Researcher: The target is a LUD domain-containing protein from Halobacteria: MTTDSMKSTTEQFVDRLEEFGVSWTITRPDEAETAITSAATTPAVGVSPAIDGVSLPPTVDQALSPSTLDAAATGVTEATLGVADYGSLVIPTTRAGIEPVSLFADQHIAVLSERDIVPGMDDALAERGDAFRTDDWSGIIATGPSATADMGALVTGAHGPKTVHAIIVQS

The starting minibinder is: HFDLKRENLVYEYIDKDRGFYASIWKNKEGEYLLLIRIIRPNFRLAVPKKDLQELIDLKDKVYETFFG

Co-folded model of the target and the binder:
Amino acid sequence: MTTDSMKSTTEQFVDRLEEFGVSWTITRPDEAETAITSAATTPAVGVSPAIDGVSLPPTVDQALSPSTLDAAATGVTEATLGVADYGSLVIPTTRAGIEPVSLFADQHIAVLSERDIVPGMDDALAERGDAFRTDDWSGIIATGPSATADMGALVTGAHGPKTVHAIIVQS
Amino acid sequence: HFDLKRENLVYEYIDKDRGFYASIWKNKEGEYLLLIRIIRPNFRLAVPKKDLQELIDLKDKVYETFFG
Repeated sequence: MTTDSMKSTTEQFVDRLEEFGVSWTITRPDEAETAITSAATTPAVGVSPAIDGVSLPPTVDQALSPSTLDAAATGVTEATLGVADYGSLVIPTTRAGIEPVSLFADQHIAVLSERDIVPGMDDALAERGDAFRTDDWSGIIATGPSATADMGALVTGAHGPKTVHAIIVQS
Repeated sequence: HFDLKRENLVYEYIDKDRGFYASIWKNKEGEYLLLIRIIRPNFRLAVPKKDLQELIDLKDKVYETFFG
């Protein structure tokens, strides 16, 4: 049994993110505003992540409208899961605004808790299976900016983001 | 990058009654992209891999998760 010589789940996740061209930052909750400000190209729009101690900086406009979405260079959303073996982000889109924020701007910043990084896609599907089957759930599993862009083009006619940056919050 | 033209489509599975749409596309480098759309609930997935069978297996897992 070999359990202590392996990469951590977070290390595996960021290695896969890099493989698919997704940049990343690891930060603490009280430094997340600065991490978002440093990564975001303005104008930026966003939806506040449901992560304790994390707030969006004032430079991220939370008043979402067609005009602010059209003008935005950066969209900031949460991701509720990171899937380490795939380098995938699970973005819940049930709240209004998250889907266009994640797909329309050229840059997508996804904010997730390190504790929500799971080892594999099987773990992600098992954890969210019941929620996925409800009529009111909505979400995206996206891997890298190229795959996300291709998905956006097929489904919405939107380009999807050209770049993705993951902010991983250690609590 | 994936060019989503018909000549690059290598796999498609459609279950119209359940609103499940899956397609797999290839690029010149021999990589594959799985795209899934489920209408209800509103679910989308985009996953690249180098192994086509792995993506077909993933499609089956997603289908079973939602409809099994």

Modeller: Every structure and every effect on binding here is a computed prediction, not a measurement.

Researcher: The first trial changes the binder's L to M at position 33 and F to Y at position 43. L33, in strand 3, touches target A147 and D150, while F43, in strand 4, lies against target F132, W137 and I141. What happens?

Modeller: Predicted binding is far weaker, and the starting design stays. No reliable bound arrangement emerges, so there are no new contacts to read. Tyrosine's hydroxyl may suit that hydrophobic patch poorly, but the methionine could also be responsible.

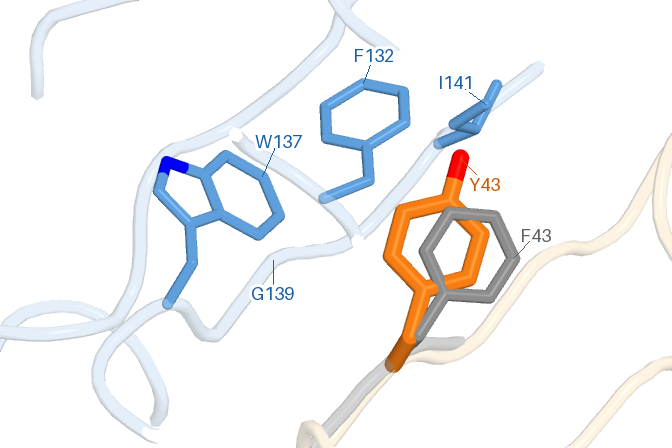
F to Y at position 43, with the old side chain gray, the new one orange, and target F132, W137, G139 and I141 blue. Dashes in these pictures mark polar contacts in a single prediction; only those that persist from model to model count as bonds in the text.

Researcher: What about F to Y at position 2, N to Y at 42 and L to N at 58? Loop residue F2 grazes target S146 and D150. N42, in strand 4, pairs its backbone with target W137 and G139 and hydrogen-bonds to S138. L58, in the helix, touches target Y86.

Modeller: These are expected to hurt greatly, leaving no credible complex, and are dropped. Tyrosine might crowd the strand pairing, and asparagine offers the target's Y86 less hydrophobic surface than leucine does.

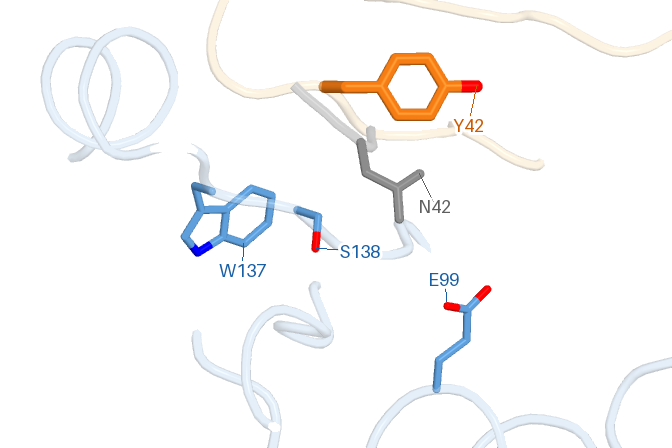
N to Y at position 42, beside target E99, W137 and S138.

Researcher: Next come F to S at position 43 and F to H at 66, near the helix's end. Both phenylalanines touch target F132.

Modeller: The predicted effect is strongly negative, so both stay. The binder's placement becomes uncertain, plausibly because two large nonpolar rings give way to smaller, polar groups beside an aromatic patch.

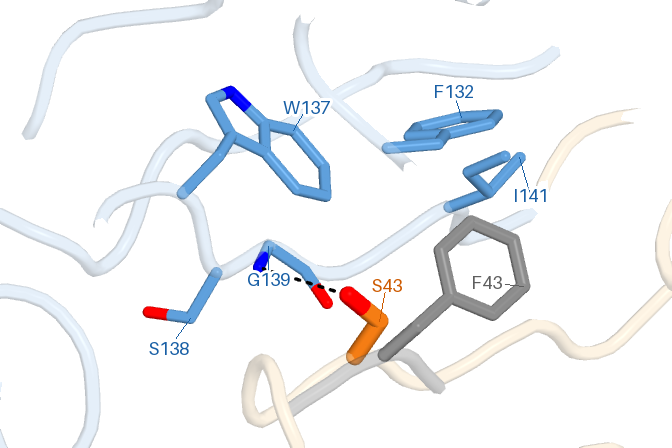
F to S at position 43, with target F132, W137 and I141.

Researcher: How do larger residues fare, with L to W at position 45 and L to Y at 58? L45, in strand 4, rests on target I141, and L58 on target Y86.

Modeller: They are predicted to be very damaging and are discarded. Without a dependable structure I can only suggest that the rings are too bulky for the spaces the leucines fill.

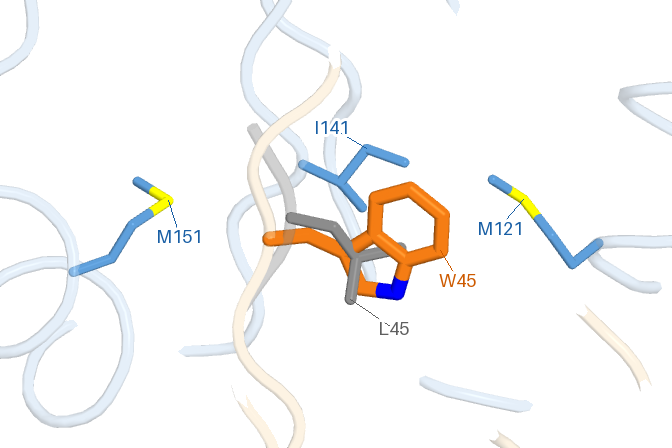
L to W at position 45, near target M121, I141 and M151.

Researcher: Within the helix, what of E to F at position 54 and L to I at 58? E54 only brushes target Y86, which L58 contacts properly.

Modeller: Predicted binding is weaker, so the starting design remains the best design so far. F54 now lies against target Y86, but the binder's I58 and V47 lose hold of it. Binder P41 gains target R133 and W137, and binder R44 bonds to target S138, yet the losses around Y86 seem to count for more.

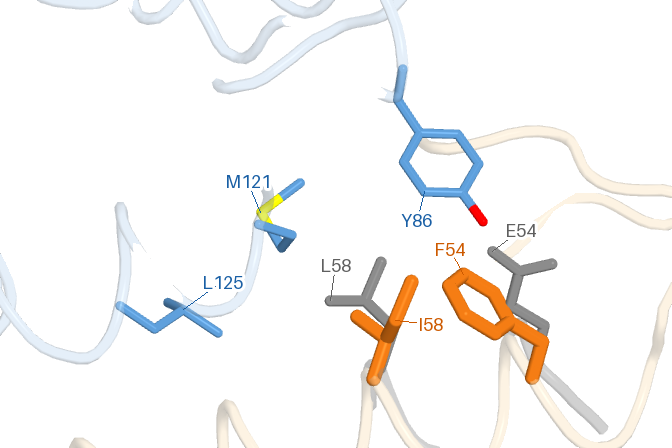
L to I at position 58 and E to F at 54, with target Y86, M121 and L125.

Researcher: Now take F to E at position 43, facing target F132, W137 and I141, with V to W at 62, where the helix meets target L125.

Modeller: The pair is predicted to impair binding severely and is left behind. It yields no trustworthy complex. Burying a charge among nonpolar residues is usually costly, and tryptophan may overfill the valine's space.

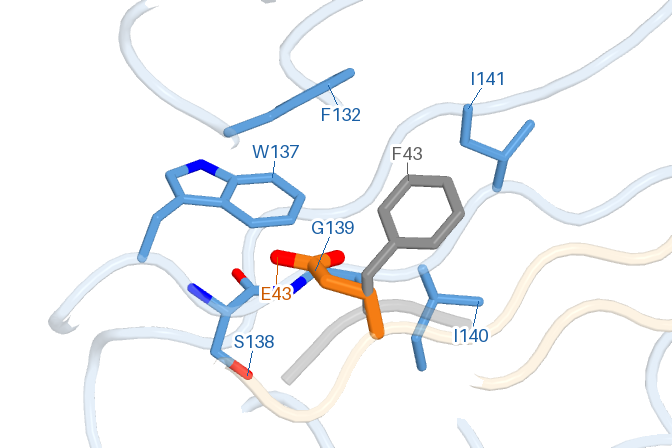
F to E at position 43, laid onto the earlier design's pose, with target F132, W137 and I141.

Researcher: And L to F at position 35 with V to H at 62? L35, in strand 3, touches target M151 and L154, and V62 touches target L125.

Modeller: Predicted binding is much weaker, with no settled placement, and neither edit is kept. A rigid ring may fit poorly at 35, while histidine, like tryptophan before it, may be too large at 62.

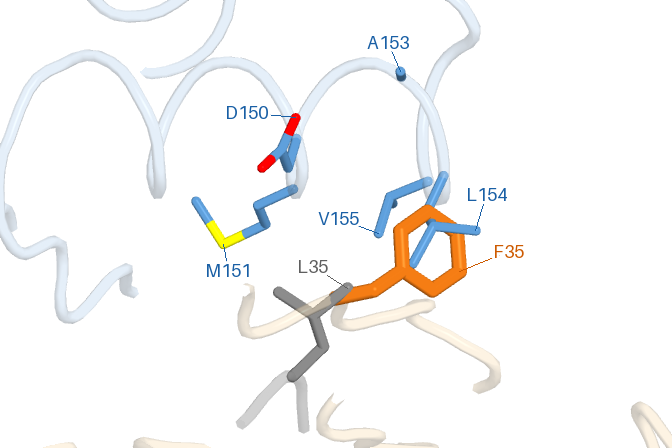
L to F at position 35, overlaid on the earlier pose, near target M151, L154 and V155.

Researcher: The next trial has R to K at position 40 and L to D at 58. R40, in a loop, forms a salt bridge with target D135, and L58 sits against target Y86.

Modeller: This is expected to hurt badly and is set aside. No convincing complex forms in the prediction. Lysine preserves the charge, so I suspect the aspartate more, though the trial doesn't separate them.

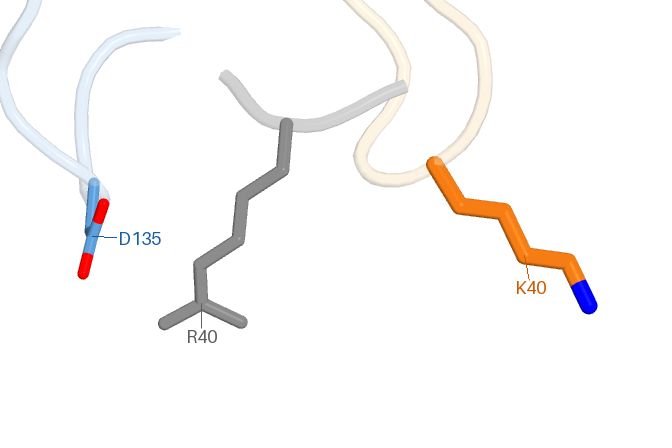
R to K at position 40, placed on the earlier pose beside target D135.

Researcher: What about R to K at position 44, L to E at 45 and F to L at 66? R44, in strand 4, makes a salt bridge with target E99, pairs its backbone with G139 and I141, and touches I140, M151 and V155. L45 and F66 contact target I141 and F132, respectively.

Modeller: The predicted effect is heavily negative, and the starting design stands. The new contacts can't be trusted, but glutamate probably suits the target's I141 poorly, and lysine lacks arginine's reach.

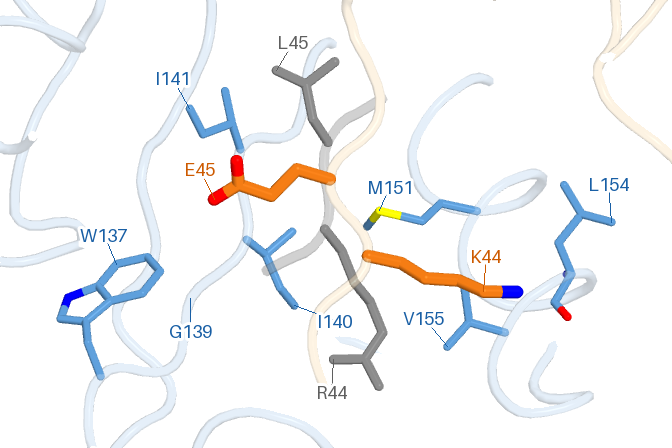
R to K at position 44 and L to E at 45, on the earlier pose, with target G139, I140, I141 and M151.

Researcher: Suppose the edits are R to V at position 40, the partner of target D135, and V to G at 47, where strand 4 touches target Y86.

Modeller: They are predicted to be highly damaging, give no clear binding arrangement, and are dropped. Valine cannot form the salt bridge, and glycine removes a side chain and may loosen the strand.

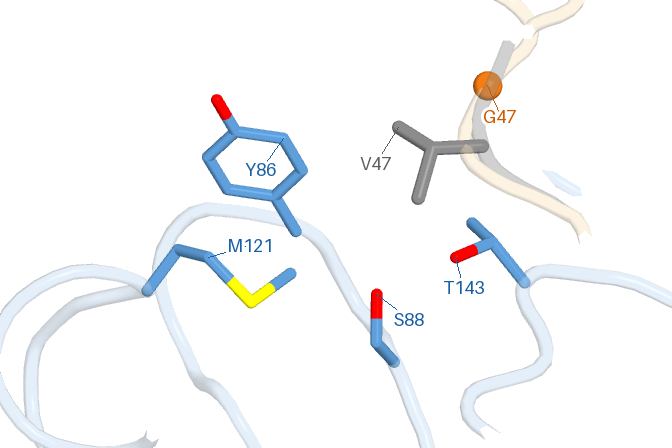
V to G at position 47, superimposed on the earlier pose, near target Y86, M121 and T143.

Researcher: Then L to I at position 35 and K to L at 61? L35 touches target M151 and L154, while K61, in the helix, has a salt bridge with target D122.

Modeller: Predicted binding is far stronger, and this becomes the best design so far. I35 keeps both contacts. L61 gives up the salt bridge but touches target D122 and L125, while binder V62 leaves L125. Binder H1 and F2 gain backbone hydrogen bonds to target S146 and D150, and binder W25 reaches target L154. Nonpolar packing at 61 may be worth more than the charge pair, though either edit could drive the gain.

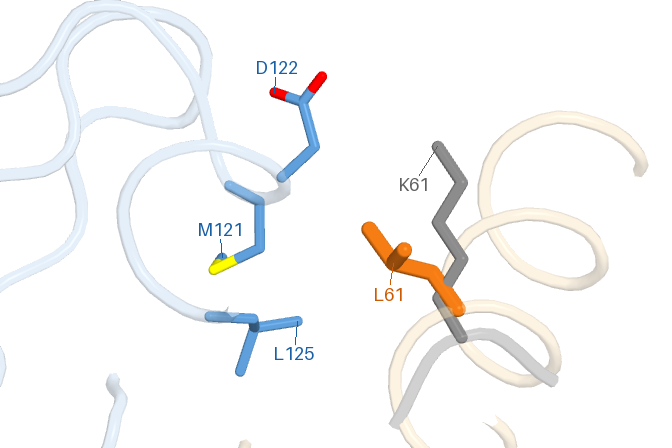
K to L at position 61, with target M121, D122 and L125.

Researcher: On that design, what do R to P at position 6, in a loop, and I to L at 56, in the helix, do? Neither old residue has a steady target contact.

Modeller: They are expected to help, and both are carried forward. Neither new residue engages the target steadily, although binder F43 now reaches target L125. The contacts don't really explain the gain; proline might stiffen the loop.

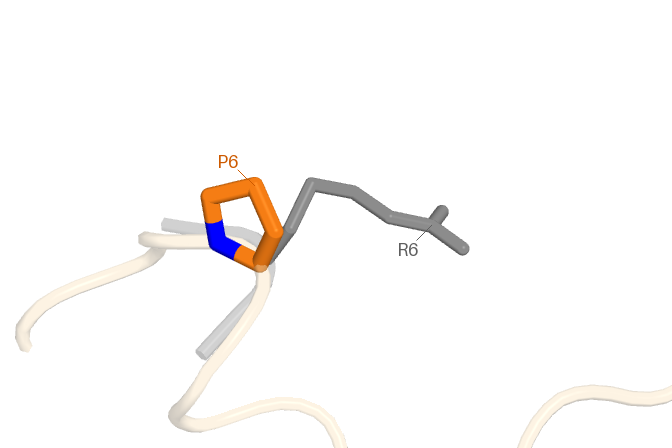
R to P at position 6, with no target residue near enough to draw.

Researcher: Next are L to M at position 33, N to I at 42 and A to P at 46. L33 touches target A147 and D150, and N42 bonds to target W137, S138 and G139. A46, in strand 4, makes backbone hydrogen bonds with target I141 and T143 and touches A147 and M151.

Modeller: These are predicted to impair binding greatly, and none is kept. The binder has no reliable placement. Proline lacks the backbone NH used in strand pairing, making it a natural suspect, and isoleucine removes a polar side chain beside target S138.

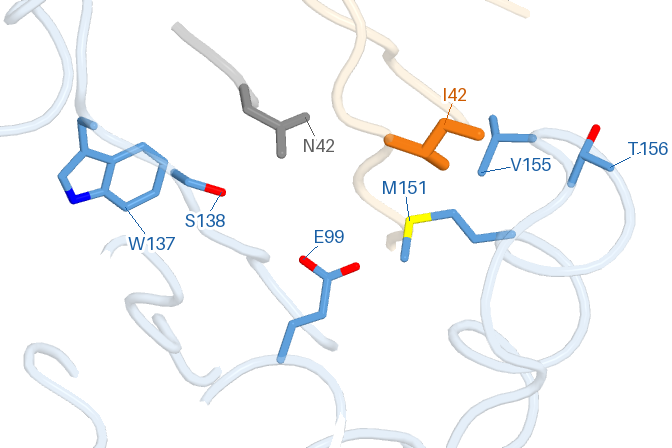
N to I at position 42, laid onto the earlier pose, with target E99, W137 and S138.

Researcher: How about P to L at position 48 and F to Y at 66? P48, in strand 4, nestles against target F20, T143 and A147, and F66 against target F132.

Modeller: The predicted effect is negative, so both are dropped. Y66 adds a hydrogen bond to the backbone of target F132 and touches R133. However, L48 loses target T143, binder A46 loses a bond to it, and binder I35 and R44 leave target M151. Leucine may be nudging the strand out of place.

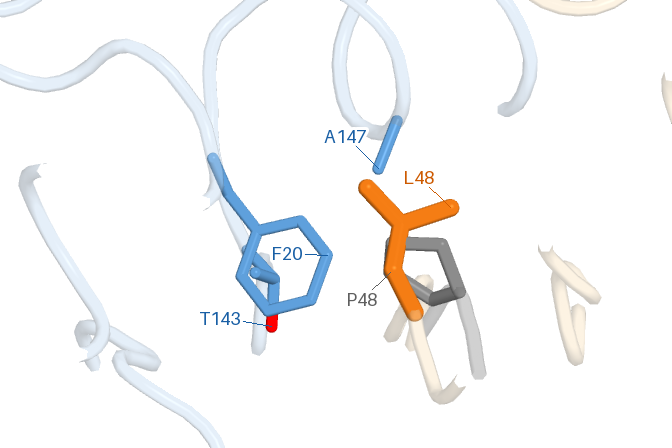
P to L at position 48, beside target F20, T143 and A147.

Researcher: Consider E to T at position 31, V to I at 47 and K to V at 49. E31, in strand 3, has no lasting target contact. V47 and K49, in strand 4, touch target Y86, and K49 lies near target R16.

Modeller: The set is predicted to be advantageous and joins the best design so far. I47 and V49 keep target Y86, I47 adds M121, and T31 remains uninvolved. Binder E54 now touches and hydrogen-bonds to target Y86, though contacts with target L154, M151 and T143 thin out. Fuller packing and relief of the repulsion between lysine and target R16 are both plausible reasons.

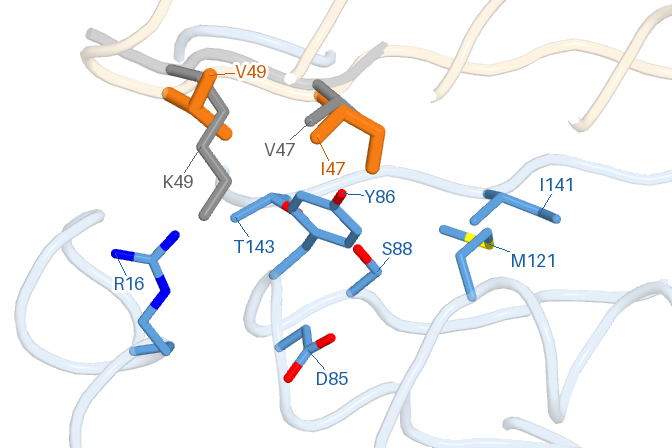
V to I at position 47 and K to V at 49, with target R16, Y86 and M121.

Researcher: What follows from I to L at position 35 and R to G at 44? I35 touches target M151 and L154. Besides its backbone pairing, R44 bonds to target T93, S138 and E99 and lies along I140 and V155.

Modeller: Predicted binding is far weaker, so I35 and R44 stay. G44 keeps the backbone pairing but none of the side-chain contacts, and L35 loses target M151. Nearby, contacts with target D135 and W137 slip. Losing arginine's network is the likelier cause, suggesting that backbone pairing alone is insufficient.

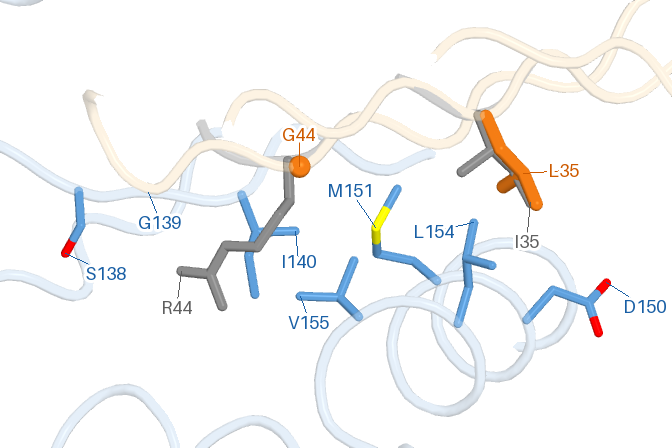
R to G at position 44 and I to L at 35, near target S138, I140, M151 and L154.

Researcher: And R to K at position 37, R to E at 40 and A to E at 46? R37, in strand 3, touches target V155, R40 touches target D135, and A46 sits against target A147 and M151.

Modeller: They are expected to hurt and aren't kept. K37 and E40 have no steady contacts, the latter perhaps repelled by target D135. E46 retains its backbone pairing and bonds to target S146 and A147, but loses alanine's packing. Binder L4 and L33 also lose contacts, so despite some gains elsewhere, glutamate may be prying this region apart.

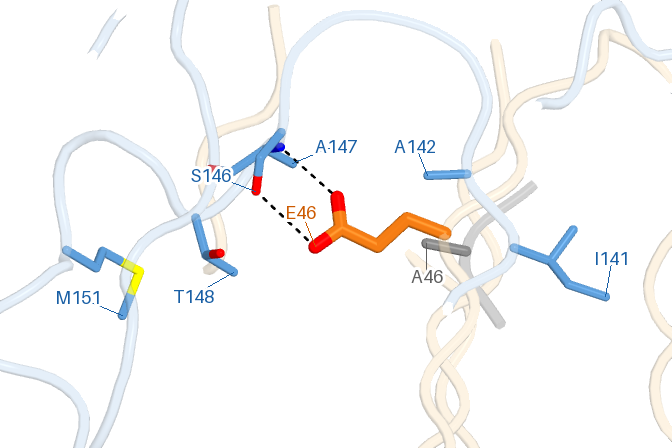
A to E at position 46, with target S146, A147 and M151.

Researcher: What about L to I at position 33, P to E at 41 and F to Y at 43? L33 touches target A147 and D150, loop residue P41 touches target W137, and F43 meets target L125, W137 and I141.

Modeller: The combination is predicted to be very damaging and is discarded. I33 keeps only target A147, E41 merely skims the surface, and Y43 trades target L125 for F132. Binder N42 loses its backbone bond to target W137, and contacts with target M151 and D135 fall away. Proline may have held the loop in shape, and the hydroxyl at 43 is again suspect, though never tested alone.

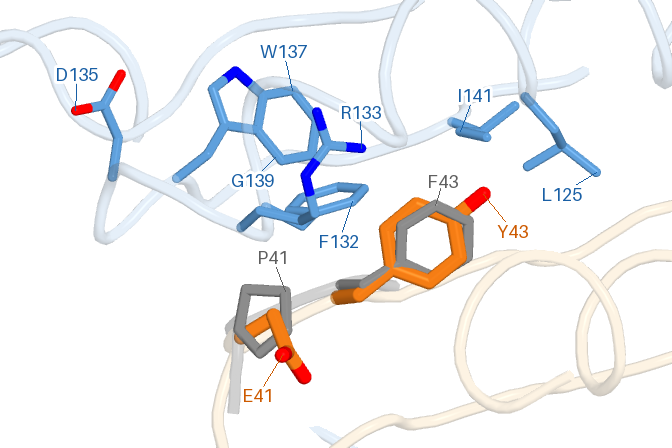
F to Y at position 43 and P to E at 41, with target L125, F132, W137 and I141.

Researcher: Which design is best overall?

Modeller: It carries R to P at position 6, E to T at 31, L to I at 35, V to I at 47, K to V at 49, I to L at 56 and K to L at 61. Its interface is modelled confidently, and predicted binding is far stronger than at the start. Its sequence is: HFDLKPENLVYEYIDKDRGFYASIWKNKEGTYLLIIRIIRPNFRLAIPVKDLQELLDLKDLVYETFFG

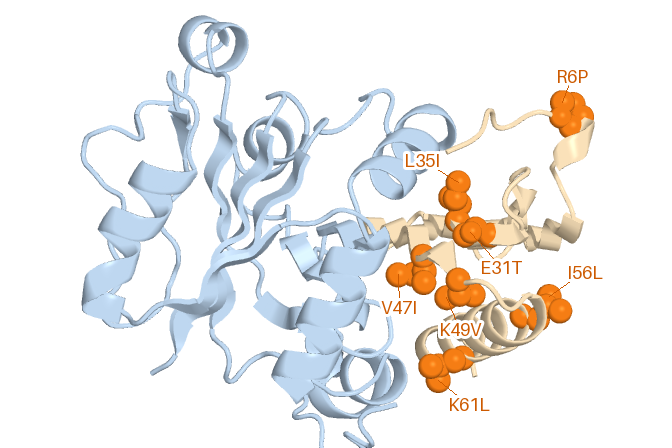
The whole final complex, with the target pale blue, the binder pale orange and the side chains that differ from the start as orange spheres.

Researcher: So what does this target want from a binder?

Modeller: The predictions favor a strand whose positions 42, 44 and 46 pair with the target backbone from W137 to T143. Since edits always come in groups, individual preferences are inferences: asparagine at 42, arginine at 44 to reach target E99, and a small alanine at 46, flanked by prolines at 41 and 48.

Around that strand, they favor closely fitted nonpolar side chains. Binder F43, L45 and F66 cover the target's F132, W137 and I141 patch. Binder I47, V49, L58 and L61 cover target Y86, M121 and L125, while binder L33 and I35 meet the target from A147 to L154. The predictions argue against making these positions polar or charged, adding bulky rings at 35, 45, 58 or 62, putting glycine or proline in the paired stretch, and placing like charges near target R16 or D135.